Interviewer: The target is the RCK C-terminal domain-containing protein from Bacillus thuringiensis.

Target sequence: MSIFLGLVEPKALETIEMVFKGITIECFKVKNKALAAEKTIGQLEIRKIYNVTVIAIIRENMKKLFNPGPELVIEEGDMLVVPVERNEVKKLINELLSNRGD

Starting minibinder: DNALKILQSIMSKGKGEEIVEKLLKIVDEYKGIKPELKKIEKKLRKLYKLAKKVDPYSERGLDIAVDIIVAANEIKEILSQ

Predicted starting complex, target first:
Amino acid sequence: MSIFLGLVEPKALETIEMVFKGITIECFKVKNKALAAEKTIGQLEIRKIYNVTVIAIIRENMKKLFNPGPELVIEEGDMLVVPVERNEVKKLINELLSNRGD
Amino acid sequence: DNALKILQSIMSKGKGEEIVEKLLKIVDEYKGIKPELKKIEKKLRKLYKLAKKVDPYSERGLDIAVDIIVAANEIKEILSQ
Repeated sequence: MSIFLGLVEPKALETIEMVFKGITIECFKVKNKALAAEKTIGQLEIRKIYNVTVIAIIRENMKKLFNPGPELVIEEGDMLVVPVERNEVKKLINELLSNRGD
Repeated sequence: DNALKILQSIMSKGKGEEIVEKLLKIVDEYKGIKPELKKIEKKLRKLYKLAKKVDPYSERGLDIAVDIIVAANEIKEILSQ
């Protein structure tokens, strides 16, 4: 089971990335208790610290906010649409978007 | 670096149609294994029609571009299960 899923998953994912001409664009949900919740994009310094640009936010009510500015307040349940570099996105997810429970 | 440029580039010069068509081929290939892809197939067929007519620099073009990105990520999520 997992070997077949592994073979299908890497090949299909690679094909989807080729469709976007090698640009990886990912969607990440702002989890419960995430540090990003109720802060602005500017307060989190996302571009400066994480070297990523949030290109769109999709609210839980499905409203889309394109090219959000630094004053936009991020809310729990938001979906952030970001172009990705692997290591920098992991840092963003872990520090700002993940649940901070311990 | 420019969020609007990235979204517009997805839709420009017939690329929006081309992207959706390739995503439909992936969905068609795997929907027998992952039936959840059938809902995404319907969404993609609608997006194909919309992408043919849209001005890629308009706000509607941006809306369609985001929907295409979301659909691609939904496919990736289903296939990774």

Designer: All structures and effects on binding here come from computed models of the complex, not from measurements.

Interviewer: What does I75T do, in the binder's fourth helix?

Designer: The modelled interface improves greatly, and this variant becomes the reference. Isoleucine rests against target I16, and so does threonine. A smaller, more polar side chain may suit the spot, but the unchanged contact doesn't explain so large a gain.

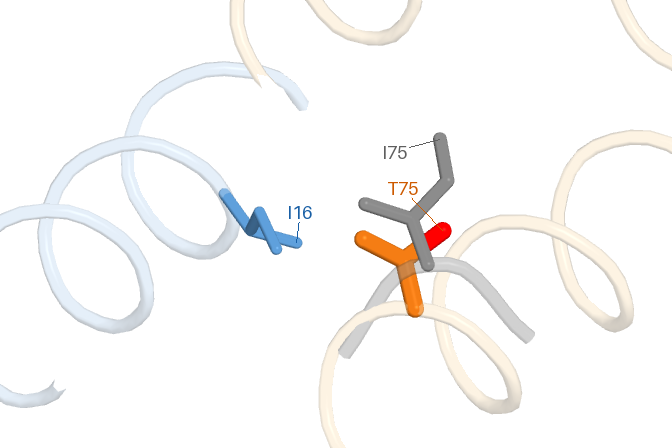
I75T beside target I16, with the old side chain gray, the new one orange and the target's residues blue. Here and below, any dashes link polar atoms that lie close in one sampled model; the text follows the consensus of the predictions, so the two can differ.

Interviewer: How about A3V, in the first helix?

Designer: Predicted affinity decreases sharply. Alanine sits against target I55 and N67. Valine keeps both and reaches target T53, while binder I6 loses target I55 and binder I19 loses target F20. I infer that a branched side chain fits this close approach poorly.

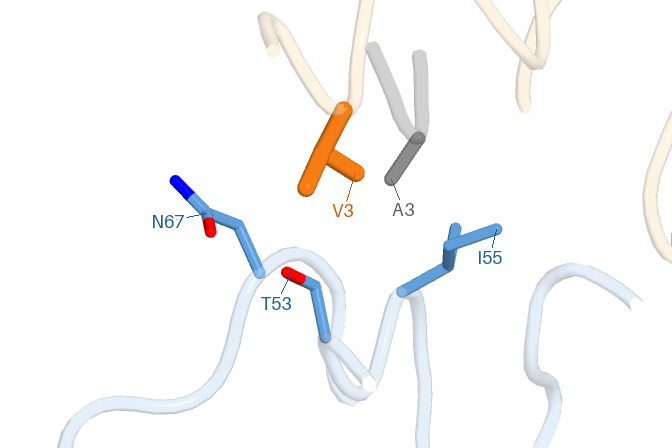
A3V with target T53, I55 and N67.

Interviewer: And I69D, in the fourth helix?

Designer: It is predicted to impair binding severely. Isoleucine nestles among target F20, I25 and V81, a hydrophobic patch on and beside the strands. With aspartate, the binder cannot be placed reliably, so its contacts are unknown. Burying a charge there would probably cost water interactions that those neighbours cannot replace.

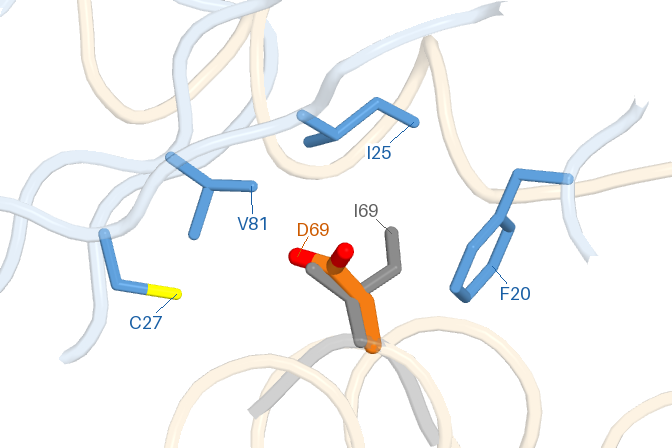
I69D laid onto the earlier design's pose, with target F20, I25, C27 and V81.

Interviewer: What happens with Y30R, in the second helix?

Designer: Predicted binding is about the same, so the reference keeps tyrosine. The ring lies against target V8 and A12, whereas arginine forms a salt bridge with target E9. The charge pairing seems to make up for the lost packing without exceeding it.

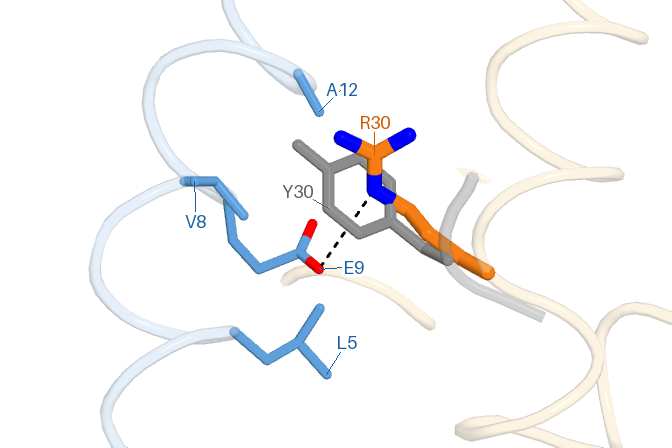
Y30R with target L5, V8, E9 and A12.

Interviewer: What about L62V, in the fourth helix?

Designer: The modelled interface deteriorates badly. Both side chains touch target F66, and binder D63 now touches it too. Valine is shorter and branches right beside the backbone, so it may cover the ring less well and support the helix less than leucine does.

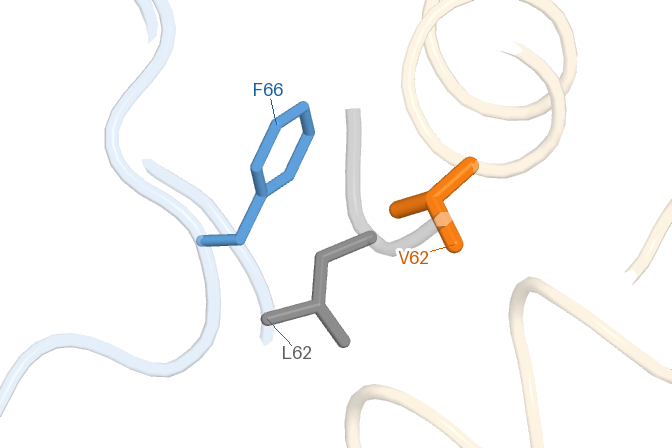
L62V beside target F66.

Interviewer: How does V66A fare, a turn along that helix?

Designer: Predicted binding is much weaker. Binder V66 fits against target I58, K64 and F66, and alanine no longer reaches I58. Contacts rearrange elsewhere: binder D1 gains a hydrogen bond to target N67, for instance, while binder I10 and I19 lose target F20. Valine's bulk probably helps seat the whole binder.

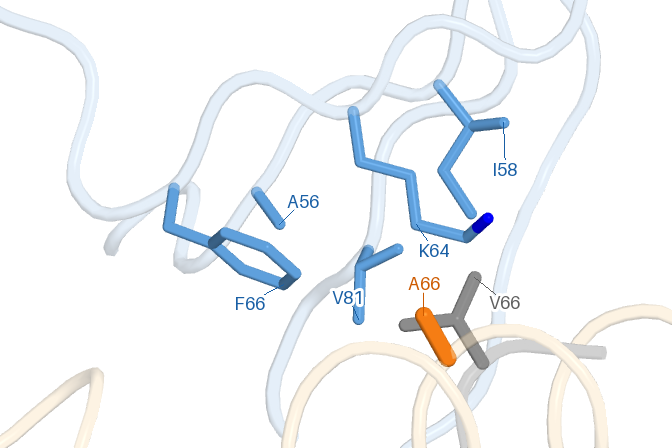
V66A with target I58, K64 and F66.

Interviewer: What does L62H give?

Designer: A large decrease in predicted affinity. Histidine still meets target F66, and new contacts appear from binder E59 to that ring and from binder I6 to target P83. Those additions don't account for a loss, but a flat, polar imidazole may be a poorer partner for the ring than leucine.

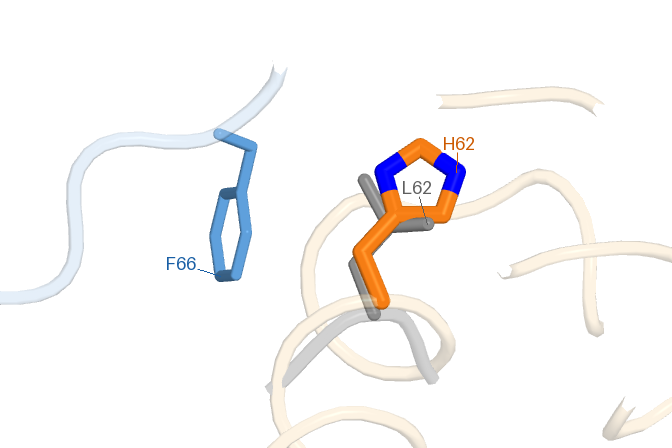
L62H beside target F66.

Interviewer: And D1Q, at the binder's N-terminus?

Designer: The modelled interface is essentially unchanged, and the mutation is not kept. Aspartate only grazes target N67, and glutamine has no consistent partner. This end of the chain appears to contribute little.

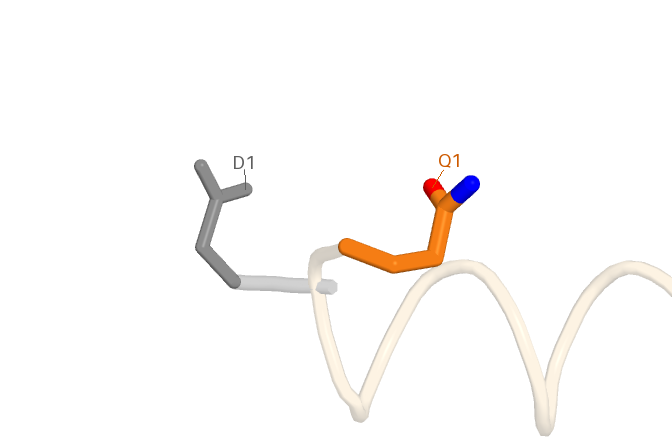
D1Q, with the old binder laid onto the new pose and no target residue near enough to draw.

Interviewer: What comes of I19F, in the second helix?

Designer: Predicted affinity holds about level, so isoleucine stays. It lies against target V19 and F20, while phenylalanine meets target I16, E17 and M18. Around it, binder I10 and I69 lose target F20, binder I6 and S9 pick it up, and binder K22 loses target V19. The larger ring seems to exchange one packing arrangement for a comparable one.

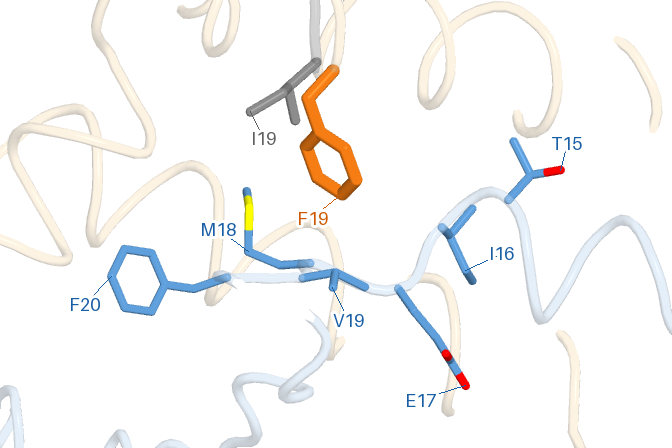
I19F with target T15 through F20.

Interviewer: How about D63S, in the fourth helix?

Designer: It is predicted to improve binding, and joins I75T in the reference. Aspartate touches target K64 and forms a salt bridge with it, whereas serine makes a hydrogen bond. Binder D67 already pairs with that lysine, so a second acid may be unnecessary, and a neutral hydroxyl is cheaper to shield from water.

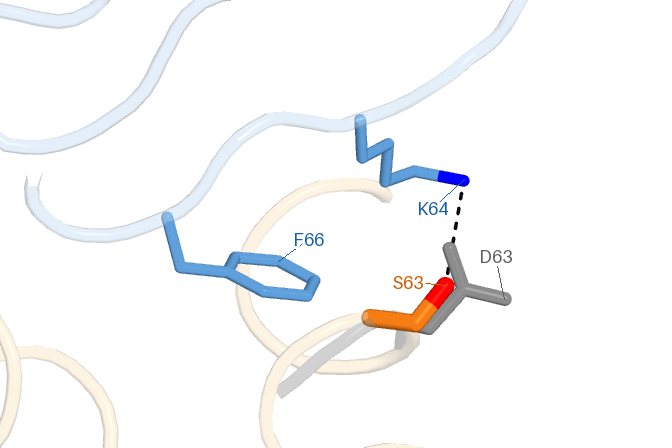
D63S with target K64 and F66.

Interviewer: What does L62I do next door?

Designer: Predicted binding is weaker. Isoleucine contacts target F66 just as leucine does, and the two are alike in size and hydrophobicity. That points to shape: as with valine, branching beside the backbone may suit the helix or the ring less well.

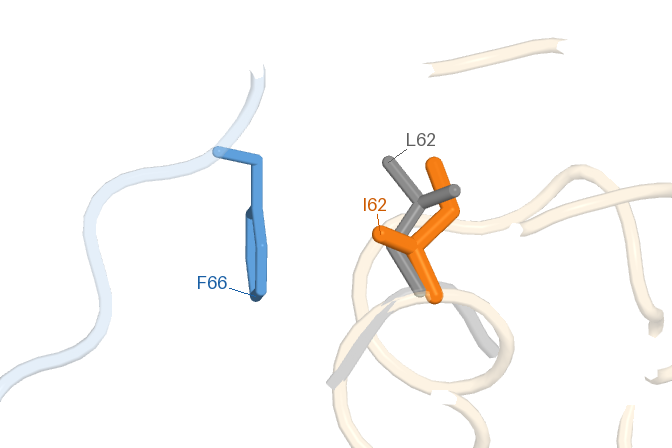
L62I beside target F66.

Interviewer: And L79G, near the end of the fourth helix?

Designer: The modelled interface deteriorates. Leucine leans on target V8, but glycine only brushes target L5 and V8, and the binder shifts. Binder I26 leaves target T15 and I16 for K11, which also forms a salt bridge with binder E29, and binder I19 loses target F20. Leucine likely anchors this end, and glycine may also loosen the helix.

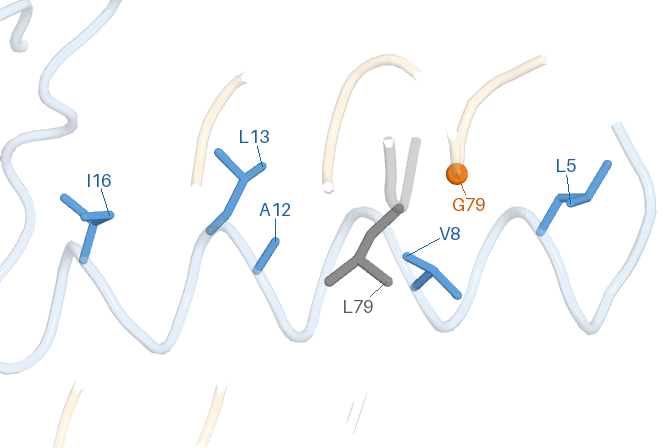
L79G with target L5, V8, A12, L13 and I16.

Interviewer: What about L62H with serine now at binder position 63?

Designer: Predicted affinity again decreases steeply. Histidine keeps leucine's contact with target F66, while binder I10 loses target F20 and binder V70 loses target M79. The surrounding changes differ from before, which suggests that histidine itself is the problem.

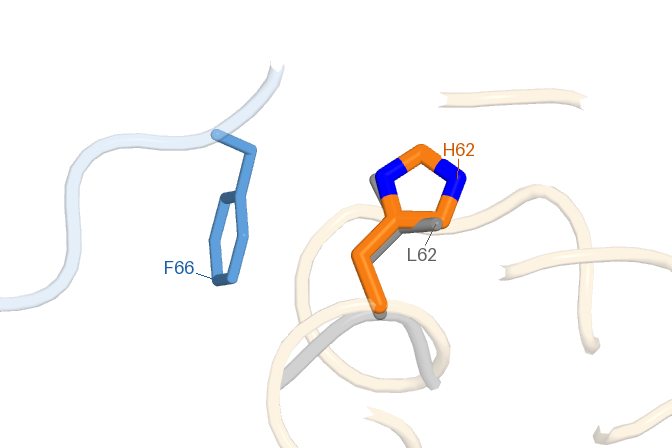
L62H beside target F66.

Interviewer: How does K34F fare, in the loop after the second helix?

Designer: Predicted binding is stronger, and the reference takes it on alongside I75T and D63S. Lysine hardly reaches target V8, whereas phenylalanine settles against it. Binder Q81 also gains hydrogen bonds to target S2, including backbone to backbone. A hydrophobic ring suits valine and may steady the target's N-terminal stretch against the binder.

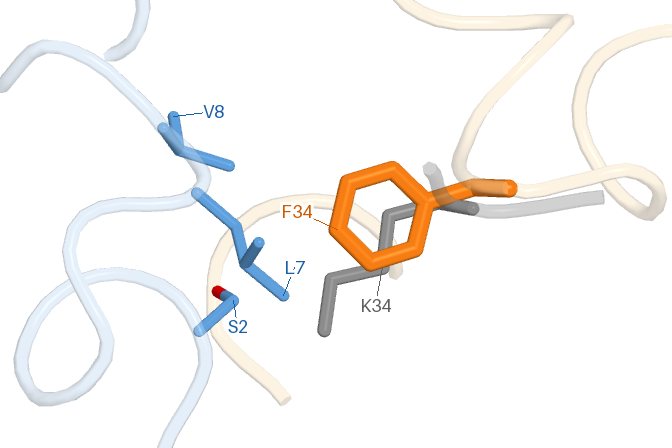
K34F with target S2, L7 and V8.

Interviewer: What happens with L4H, in the first helix?

Designer: It is predicted to impair binding. Leucine and histidine both lie against target N67. Binder N73 gains contact with target E26, while binder Q81 loses its backbone-to-backbone bond with target S2. Histidine may support the helix less well, but the local contacts offer no clear explanation.

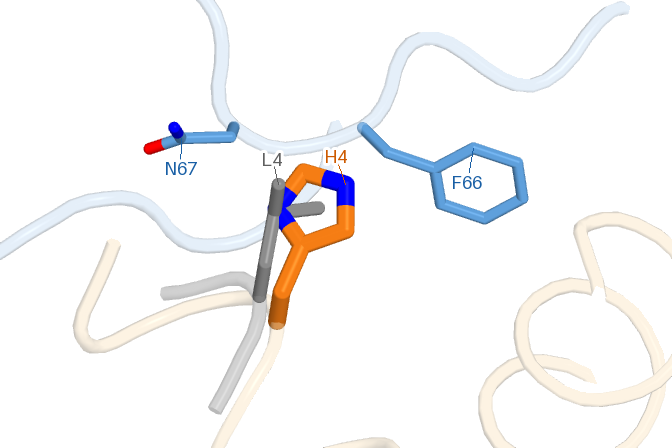
L4H with target F66 and N67.

Interviewer: And Y30L?

Designer: Predicted affinity decreases. In this reference, tyrosine covers target V8 and A12 and hydrogen-bonds to the backbone of target E9. Leucine keeps only V8. Binder F34 and L79 lose that valine, and binder Q81 loses its backbone pairing with target S2, though binder K76 gains target L13. Since arginine was tolerated earlier, the position may need a long side chain whose polar tip reaches E9.

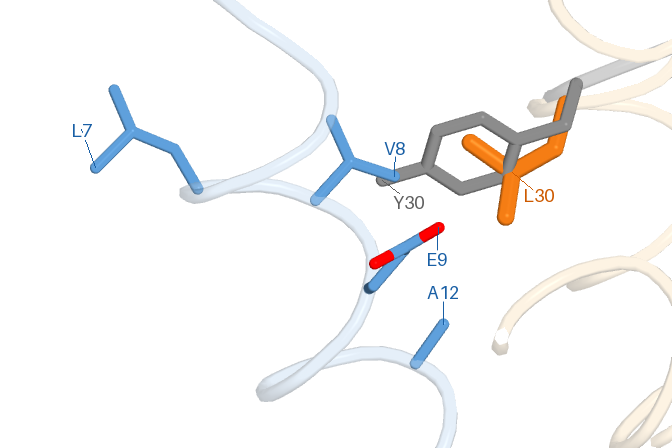
Y30L with target L7, V8, E9 and A12.

Interviewer: What does A3V do in the present reference?

Designer: The modelled interface again deteriorates markedly. This time valine has the same partners as alanine, target I55 and N67, so the contacts alone don't explain it. The repeated loss suggests tight space, or valine's poorer fit to a helix.

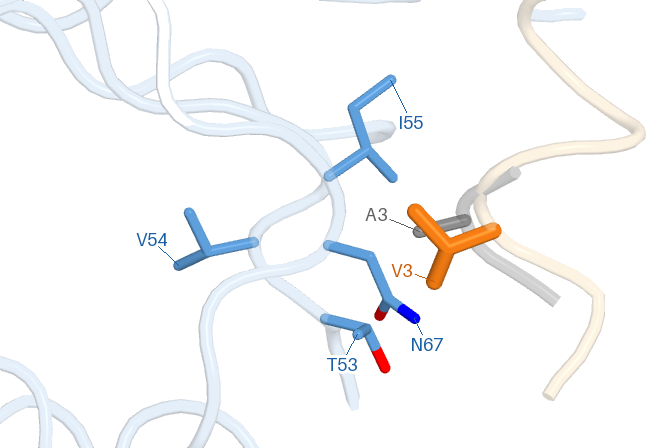
A3V with target T53, V54, I55 and N67.

Interviewer: How about V66P?

Designer: Predicted binding is far weaker. Binder V66 is wedged against target I58, K64 and F66, but the proline variant has no trustworthy placement. Proline lacks the backbone NH that a helix relies on, so it probably distorts the main binding helix as well as removing valine's packing.

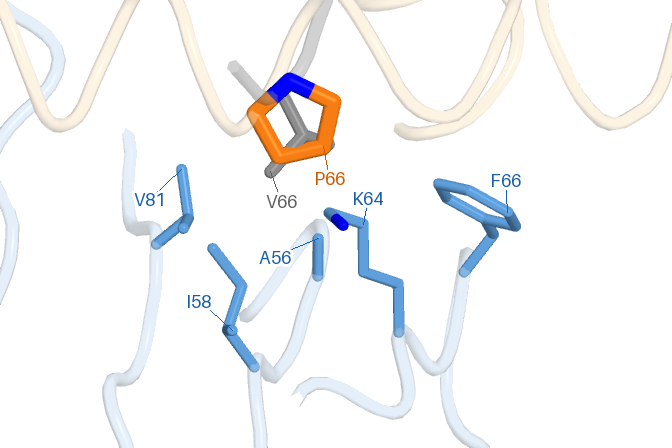
V66P with target I58, K64 and F66.

Interviewer: And V70D, also in the fourth helix?

Designer: It is predicted to impair binding heavily. Valine touches target M79, and aspartate lies against target I58 instead. Binder I6 gains target P83, and binder K76 moves away from the like-charged target K90, but neither change compensates. As at binder position 69, the likely cost is a charge on a hydrophobic surface.

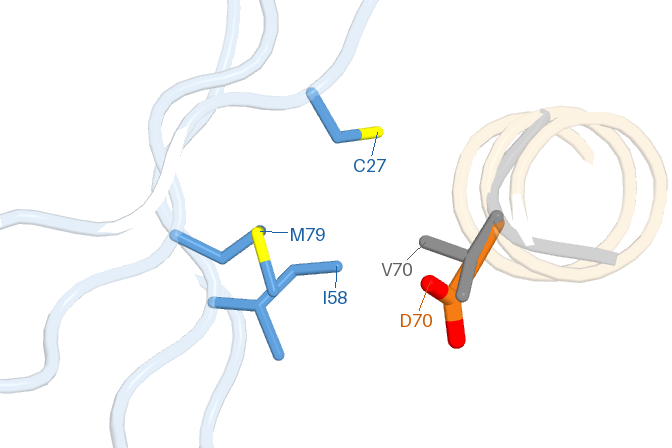
V70D with target C27, I58 and M79.

Interviewer: Which design comes out best overall?

Designer: The one carrying K34F, D63S and I75T. Its predicted binding is much stronger than the starting design's, and its interface is modelled with confidence.

Final sequence: DNALKILQSIMSKGKGEEIVEKLLKIVDEYKGIFPELKKIEKKLRKLYKLAKKVDPYSERGLSIAVDIIVAANETKEILSQ

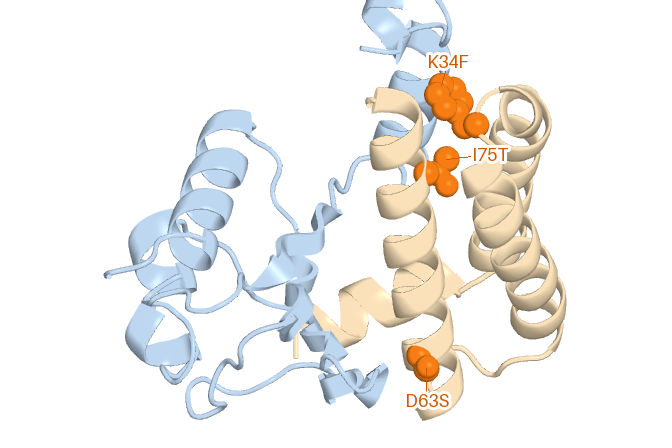
The final complex, with the target pale blue, the binder pale orange and the side chains that differ from the start as orange spheres.

Interviewer: So what does this target want from a binder?

Designer: The predictions favor a hydrophobic face on an unbroken fourth helix: binder L62 on target F66, binder V66 on target I58, K64 and F66, binder I69 on target F20, I25 and V81, and binder V70 on target M79. In the first helix, they prefer binder A3 to valine and binder L4 to histidine.

Around target V8, they favor substantial hydrophobic side chains at binder F34 and L79, with a long, polar-tipped one at binder position 30. Small hydroxyl residues do well at binder S63, beside target K64, and binder T75, beside target I16. Binder positions 1 and 19 each tolerate the substitution tried. Binder D67 and K76 make salt bridges with target K64 and E26, although neither is tested by mutation.

The predictions argue against aspartate at binder positions 69 and 70, alanine or proline at 66, glycine at 79, leucine at 30, and valine, isoleucine or histidine at 62, where touching the same target residue is not enough to replace leucine.